Side-chain choices in a minibinder for ciliary neurotrophic factor

The target is ciliary neurotrophic factor from Pleuronectidae.

Target sequence: MDFKLWELLRHCVLVYMILELQWRPVVSAPEEHKSCSDLLSTISLSKLLHHEAKDLLKHYITFHGPRSNSSTEDVPDSTVSGVNVSEKLQDVYVKNELFRLHVLKVVQHHSEIFLNKEPVVGPLSRVKDRLLYHSIKVKHLLAGFFPDVPLPSKPALPRLTAGHTYAKKEYGWLVLVRLRDWEEHVLQLLEEMKNMCGQQRLKRLLHTFNSLL

Starting binder sequence: MAELERRIDEAEDEENRIIDAASDILDELDDEDAIDDHLAEVYREQRPIRMRLIDLHYELDAAQ

A model of the two together, with the target as the first chain:
Amino acid sequence: MDFKLWELLRHCVLVYMILELQWRPVVSAPEEHKSCSDLLSTISLSKLLHHEAKDLLKHYITFHGPRSNSSTEDVPDSTVSGVNVSEKLQDVYVKNELFRLHVLKVVQHHSEIFLNKEPVVGPLSRVKDRLLYHSIKVKHLLAGFFPDVPLPSKPALPRLTAGHTYAKKEYGWLVLVRLRDWEEHVLQLLEEMKNMCGQQRLKRLLHTFNSLL
Amino acid sequence: MAELERRIDEAEDEENRIIDAASDILDELDDEDAIDDHLAEVYREQRPIRMRLIDLHYELDAAQ
């Protein structure tokens, strides 16, 4: 058989296998299937959390009025940091907790200072509780997809310096704006991770194909 | 530890059904008041399951 014809046949077989992956269900090992199922449920949780974060910000602005970014507090930015997926998930694990601690401060402010709680307290409680469980799900994703990667240490409690009611309203606004954007970026990362479940299937198919040669 | 993991799996399956249904409905809603009402309803439905899951995960972490 001609050397060029053999290479063409190999290319056609590889293209055919890639097309088959697009048209057929993924078949995976039980551990990989469970991790990919956990990913899908975490994506659904993240979509719900993003809706809750948007709803909370809407209620906050309605209750406190329009705000501007005048807070001097060290609120986390909305960017997912890391070179690769495992480092990005570690950042998500840590920064979700940091955002949750800031949300707890916002809850404390509404309890102690603003006194008009009801329109914001419900949405605040939903986000506060969801962030806690979201961090648990991210922990499971780290363990499932990257079992050799260590779980990062939890962040330190935020130390706030502002004492004025006005400054606390600006701080709360900044926290909630950045949280909304943060959850959007977390959701984007999780959606991109779905490719890992497809890539694992392809790797197993290619391994099986190569062993038959 | 095996019993804790089993109880977590059972509760998580129940929670996931509620979350998936909620996400499908929220993706279809355009009205802000309807979204807000649905989020409040989902939270009430999930709260006992979510509290149980948090407690079970805490117990699992403490056992390790």
């Amino acid at each position: 058989m001609d050397f060029k014809l053999w290479e063409l046949l190999r290319h056609c077989v590889l293209v055919y296998m890639i097309l088959e992956l697009q048209w057929r269900p993924v078949v995976s090992a039980p551990e990989e299937h469970k991790s990919c199922s956990d990913l899908l449920s975490t994506i659904s949780l993240s979509k719900l959390l993003h809706h809750e974060a948007k709803d909370l910000l809407k209620h906050y602005i309605t209750f406190h009025g329009p705000r501007s970014n005048s807070s001097t507090e060290d609120v986390p930015d909305s960017t997912v940091s890391g070179v690769n997926v495992s480092e990005k998930l570690q950042d998500v694990y840590v920064k979700n907790e940091l955002f949750r601690l800031h949300v707890l401060k916002v809850v404390q402010h509404h309890s102690e200072i603003f006194l008009n709680k009801e329109p914001v307290v419900g949405p605040l409680s939903r986000v506060k509780d969801r962030l806690l469980y979201h961090s648990i799900k991210v922990k499971h994703l780290l363990a499932g997809f990257f079992p050799d990667v260590p779980l990062p240490s939890k962040p330190a409690l935020p130390r706030l310096t502002a004492g004025h009611t006005y400054a606390k309203k600006e701080y709360g606004w900044l926290v909630l704006v950045r949280l909304r954007d943060w959850e959007e970026h977390v959701l984007q990362l999780l959606e991109e991770m779905k490719n890992m479940c497809g890539q694992q299937r392809l790797k197993r198919l290619l391994h099986t194909f190569n062993s038959l040669l | 530890m095996a019993e804790l993991e089993r109880r977590i799996d059972e509760a998580e399956d129940e929670e996931n059904r509620i979350i998936d249904a909620a996400s499908d409905i929220l993706d279809e809603l355009d009205d802000e008041d309807a979204i807000d009402d649905h989020l409040a309803e989902v939270y009430r439905e999930q709260r006992p399951i979510r509290m149980r899951l948090i407690d079970l995960h805490y117990e699992l972490d403490a056992a390790q």

All structures and binding effects described here are predicted by computer, and none is measured in a laboratory.

Does L39F improve the binder's affinity? In the starting design, L39 on helix 2 rests against target H51, E52, D55 and R126. No, predicted affinity drops. The variant cannot be placed reliably on the target, so it is only a guess that phenylalanine is too bulky here.

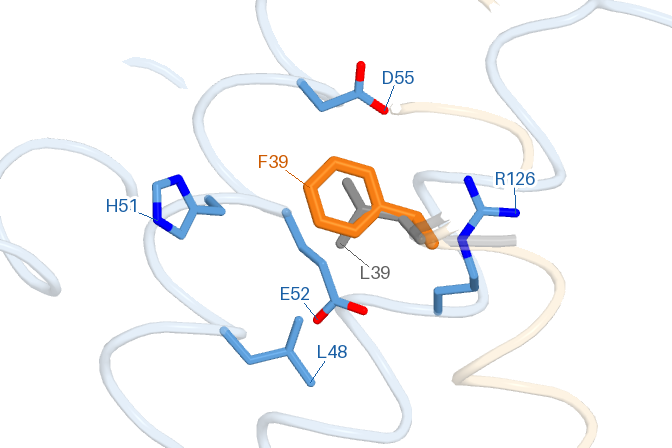
L39F near target H51, E52, D55 and R126, with the old side chain in gray, the new one in orange and target residues in blue. The close-ups each come from a single predicted structure, whose polar contacts are dashed; some don't hold up in repeat predictions, and the text doesn't count them.

Consider R47K, at a helix 2 arginine that forms a salt bridge with target D129. Does it raise, lower or preserve binding? It preserves predicted binding. The lysine makes no lasting contact, while binder E32 gains a salt bridge with target K58, so the original bridge may be dispensable or compensated. The starting design remains the running best.

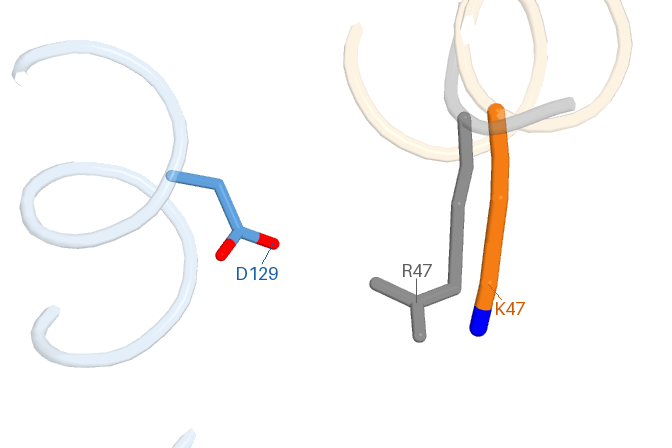
R47K beside target D129.

What does I19L do to binding, given that I19 on helix 1 lies against target S44 and L45? Computed binding holds steady. Leucine keeps the contact with target L45, suggesting that a similar hydrophobic side chain serves about as well. The mutation is not carried forward.

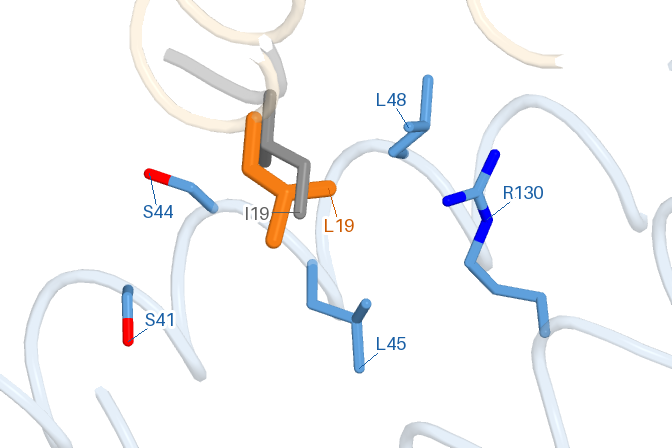
I19L with target S44, L45 and L48.

Is the variant with E12H and I19Y stronger than the running best? On helix 1, E12 pairs with target K137 and sits near the like-charged D38, while I19 touches target S44 and L45. No, it is predicted to be weaker. No trustworthy bound structure emerges, and neither mutation can be blamed alone.

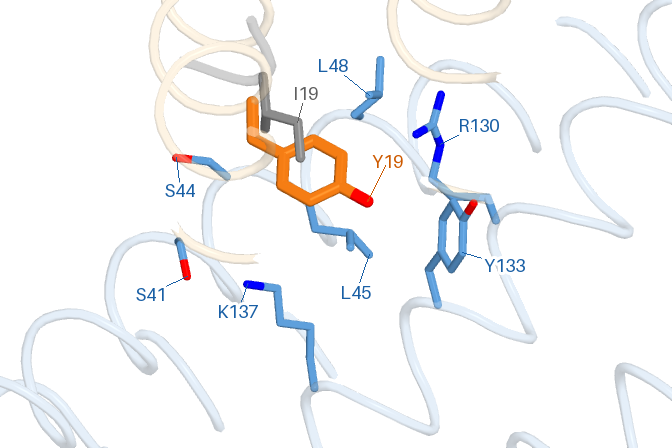
I19Y among target S44, L45, L48 and Y133.

Does D36S improve affinity? D36 on helix 2 has a hydrogen bond to target H59 and a salt bridge with target R126, and lies close to the target's acidic D55. Yes, predicted affinity improves, and D36S joins the running best. Serine hydrogen-bonds to D55, and binder D33 gains a salt bridge with target K58. Relieving repulsion between two acids probably outweighs the lost contacts.

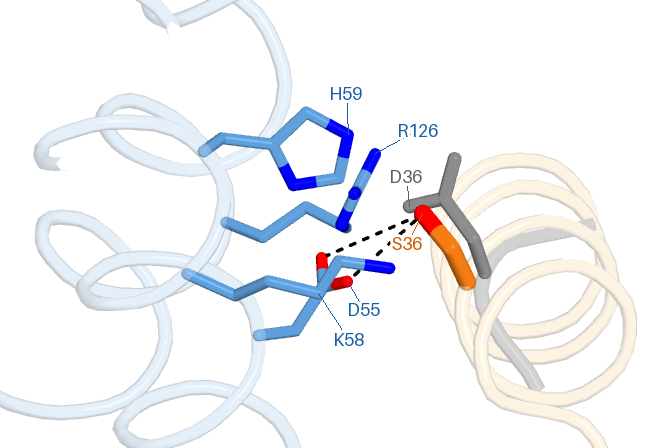
D36S with target D55, K58, H59 and R126.

Consider I19Q with V42L. Binder I19 now touches target S44, L45 and L48, while V42 on helix 2 only grazes target L48 and R130. Does the pair raise, lower or preserve binding? It lowers modelled binding. Glutamine hydrogen-bonds to the backbone of target S44, binder D20 loses its bond to that serine, and the new leucine finds no steady partner. A polar group may suit this leucine-lined patch poorly, though either mutation could be responsible.

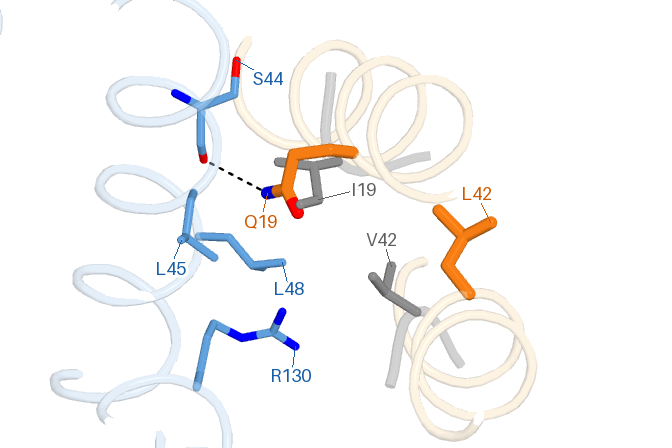
I19Q and V42L with target S44, L45, L48 and R130.

How does A40E affect binding, when A40 on helix 2 just brushes target R126? Predicted binding is preserved, and the running best keeps alanine. Glutamate also makes only glancing contact, so the opposite charges apparently form no useful pair.

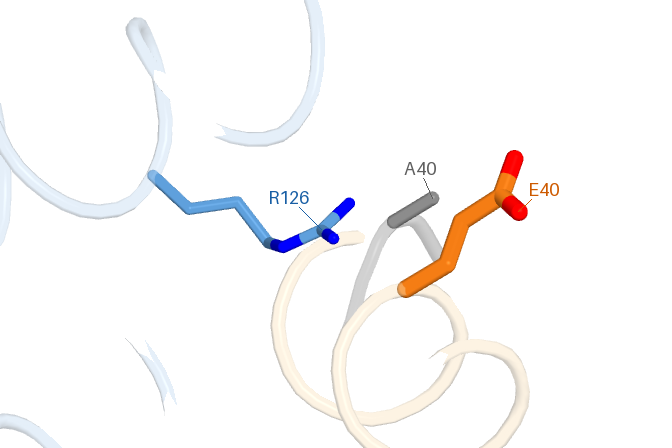
A40E beside target R126.

Is the variant with E15K and S36H a stronger binder? E15 on helix 1 leans on target Y133, and binder S36 hydrogen-bonds to target D55. No, it is computed to be equivalent, and neither mutation is kept. Lysine still meets Y133, while histidine retains the bond to D55 and touches target H59 and P123. This fits the idea that position 36 mainly needs to avoid a negative charge.

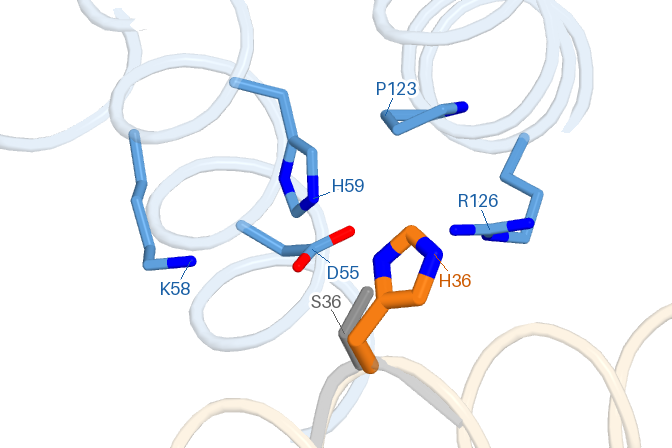
S36H with target D55, H59 and P123.

Does affinity improve with L39A, which shortens the leucine nestled against target H51, E52 and D55? No, predicted affinity falls sharply. Alanine scarcely reaches target E52 and R126. Although these neighbors are polar, their side chains offer carbon surfaces that leucine probably covers and alanine leaves exposed.

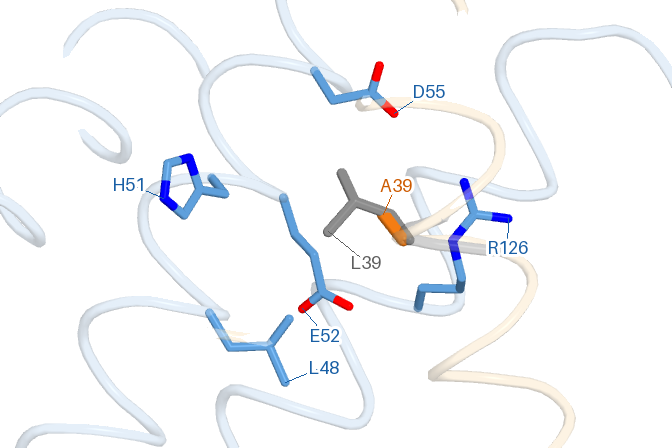
L39A with target H51, E52, D55 and R126.

Consider Y43Q. On helix 2, Y43 lies against target R126 and D129 and hydrogen-bonds to the latter. Does binding rise, fall or hold? It is predicted to hold, and tyrosine stays. Glutamine keeps the R126 contact and hydrogen-bonds to target S125, so the aromatic ring seems optional.

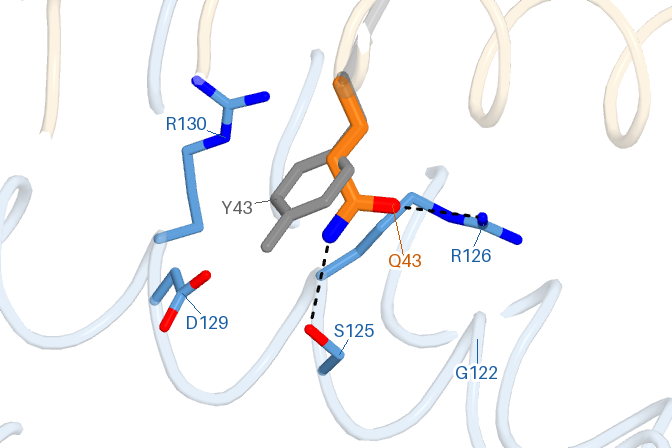
Y43Q with target S125, R126 and D129.

What happens to binding with Y43K, replacing that same tyrosine beside target R126 and D129? Computed binding falls. Lysine touches R126, hydrogen-bonds to target S125 and forms a salt bridge with D129, while binder R50 loses its own bridge to D129. One possible cost is placing a positive charge near the target's R126 and R130.

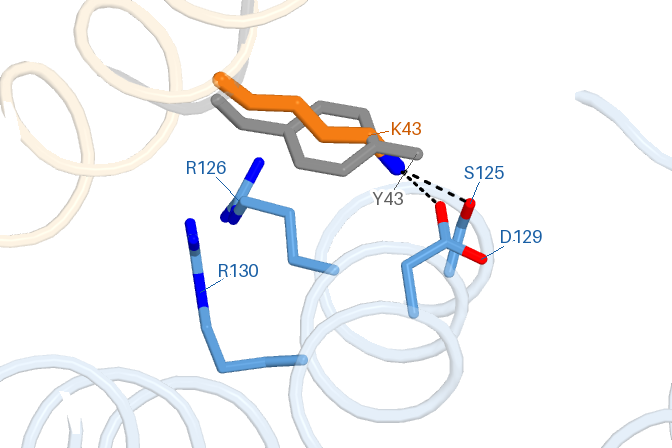
Y43K with target S125, R126, D129 and R130.

Is the R50M variant stronger than the running best? R50 on helix 2 presses against target D129 and forms a salt bridge with it. Yes, it is predicted to be far stronger, and R50M is carried forward. Methionine lies across target D129, R130 and Y133, and binder E12 regains its bridge to target K137. A flexible, uncharged side chain likely fits against Y133 without being repelled by R130.

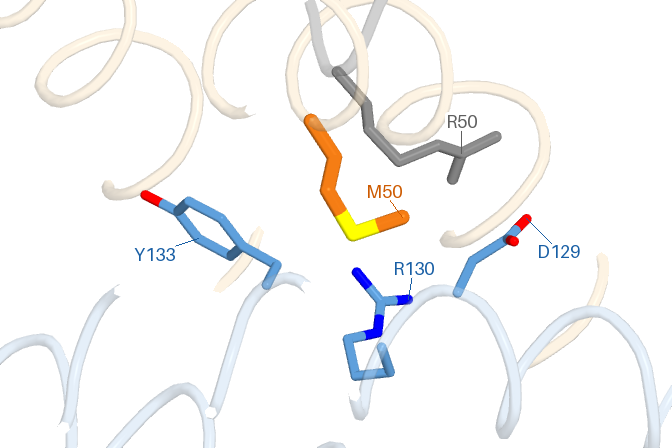
R50M with target D129, R130 and Y133.

Do E12D and L39K together improve affinity? Binder E12 pairs with target K137 near D38, and binder L39 covers target H51, E52 and D55. No, predicted affinity drops steeply. Aspartate keeps the K137 bridge and lysine forms one with D55, but the H51 contact disappears, as do the links from binder E32 and D33 to target K58 and from binder S36 to D55. Disruption around position 39 is a plausible cause, though E12D may contribute.

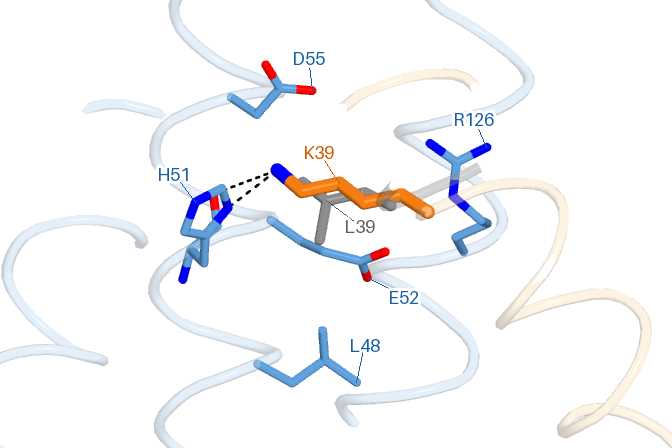
L39K with target H51, E52 and D55.

Consider I19L on the current running best, where I19 meets target S44, L45 and L48. Does it raise, lower or preserve binding? It preserves modelled binding, and isoleucine stays. Leucine touches S44 and L45 while binder V42 picks up L48, so the patch appears to remain covered.

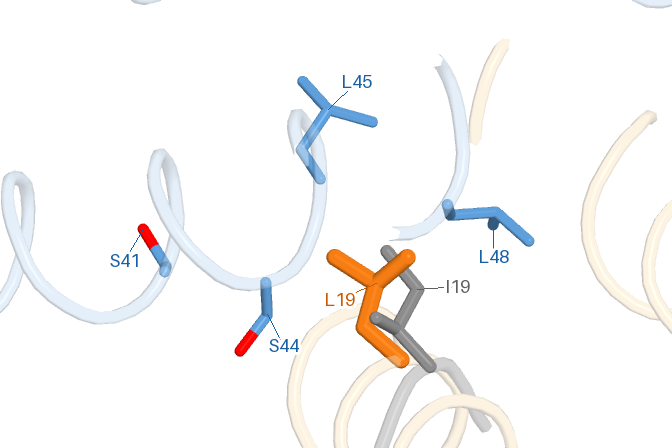
I19L with target S41, S44, L45 and L48.

What is the effect of D37A, at a helix 2 position with no persistent target contact? Predicted binding is about the same, and the mutation is not kept. Alanine makes no lasting contact either, which probably explains why removing this charge matters so little.

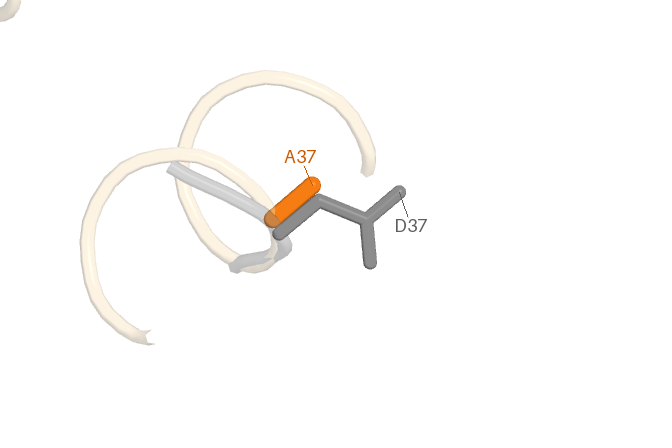
D37A, with no target residue near enough to be drawn.

Is the variant with E15Y and S23L stronger than the running best? Both sit on helix 1, where E15 touches and hydrogen-bonds to target Y133, and S23 has no regular partner. Yes, it is predicted to be stronger, and both mutations are kept. Tyrosine lies against target L45 and Y133 and hydrogen-bonds to R130, while leucine reaches target S44, K47 and L48. Burying more nonpolar surface probably helps, but the two contributions cannot be separated.

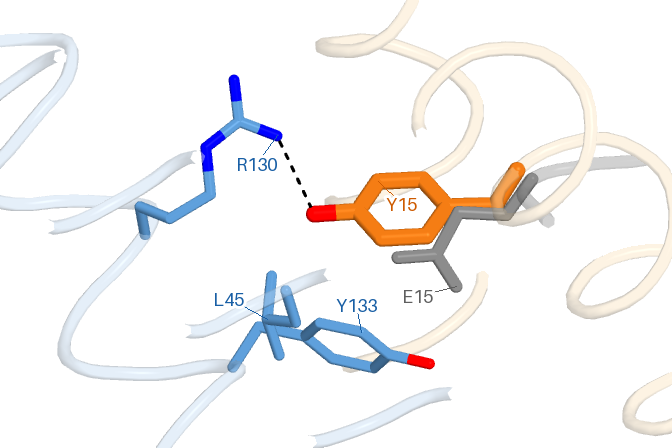
E15Y with target L45, R130 and Y133.

Does combining Y15D with L39E improve affinity? Binder Y15 contacts target L45, R130 and Y133, and binder L39 sits against target H51, E52 and D55. No, predicted affinity drops. Aspartate hardly reaches Y133, while glutamate keeps leucine's neighbors but brings a negative charge close to D55. Lost packing, repulsion or both could explain the decline.

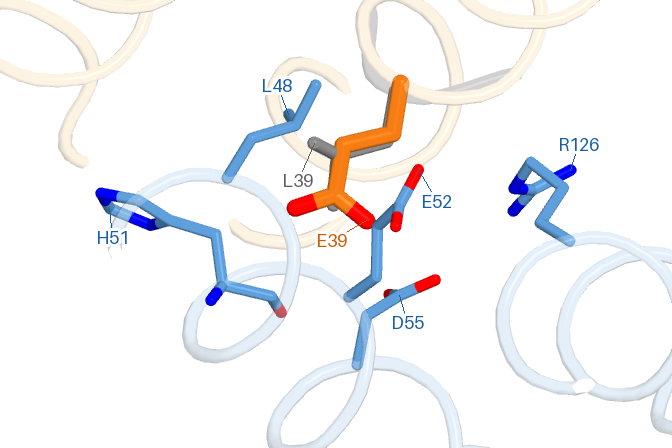
L39E with target H51, E52 and D55.

The best design overall carries E15Y, S23L, D36S and R50M. It is predicted to bind far better than the starting design, with a confidently modelled interface.

Final binder sequence: MAELERRIDEAEDEYNRIIDAALDILDELDDEDAISDHLAEVYREQRPIMMRLIDLHYELDAAQ

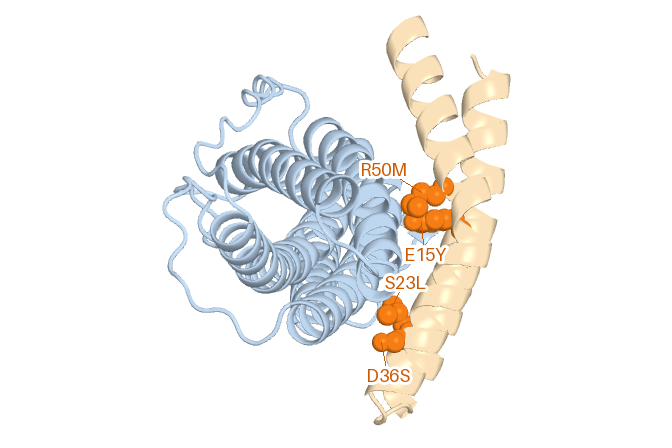
The final complex, with the target in pale blue, the binder in pale orange and side chains that differ from the start as orange spheres.

For this target, the predictions favor well-fitted nonpolar side chains, even where its surface is charged. On binder helix 2, the clearest cases are methionine at 50, against target D129, R130 and Y133, and leucine at 39, against target H51, E52 and D55. Binder position 36 favors a neutral hydrogen-bond donor such as serine facing target D55, and position 43 accepts tyrosine or glutamine. On helix 1, the predictions favor isoleucine or leucine at 19, along with the pairing of tyrosine at 15 and leucine at 23, to cover the patch around target L45 and L48.

The predictions argue against an acid beside target D55, lysine at binder position 43, and either alanine or phenylalanine at 39. Charged residues at 39, and tyrosine or glutamine at 19, also look unfavorable, though they appear only alongside other mutations. A salt bridge alone is a poor guide here: predicted binding can improve when one is given up and fall when a new one forms.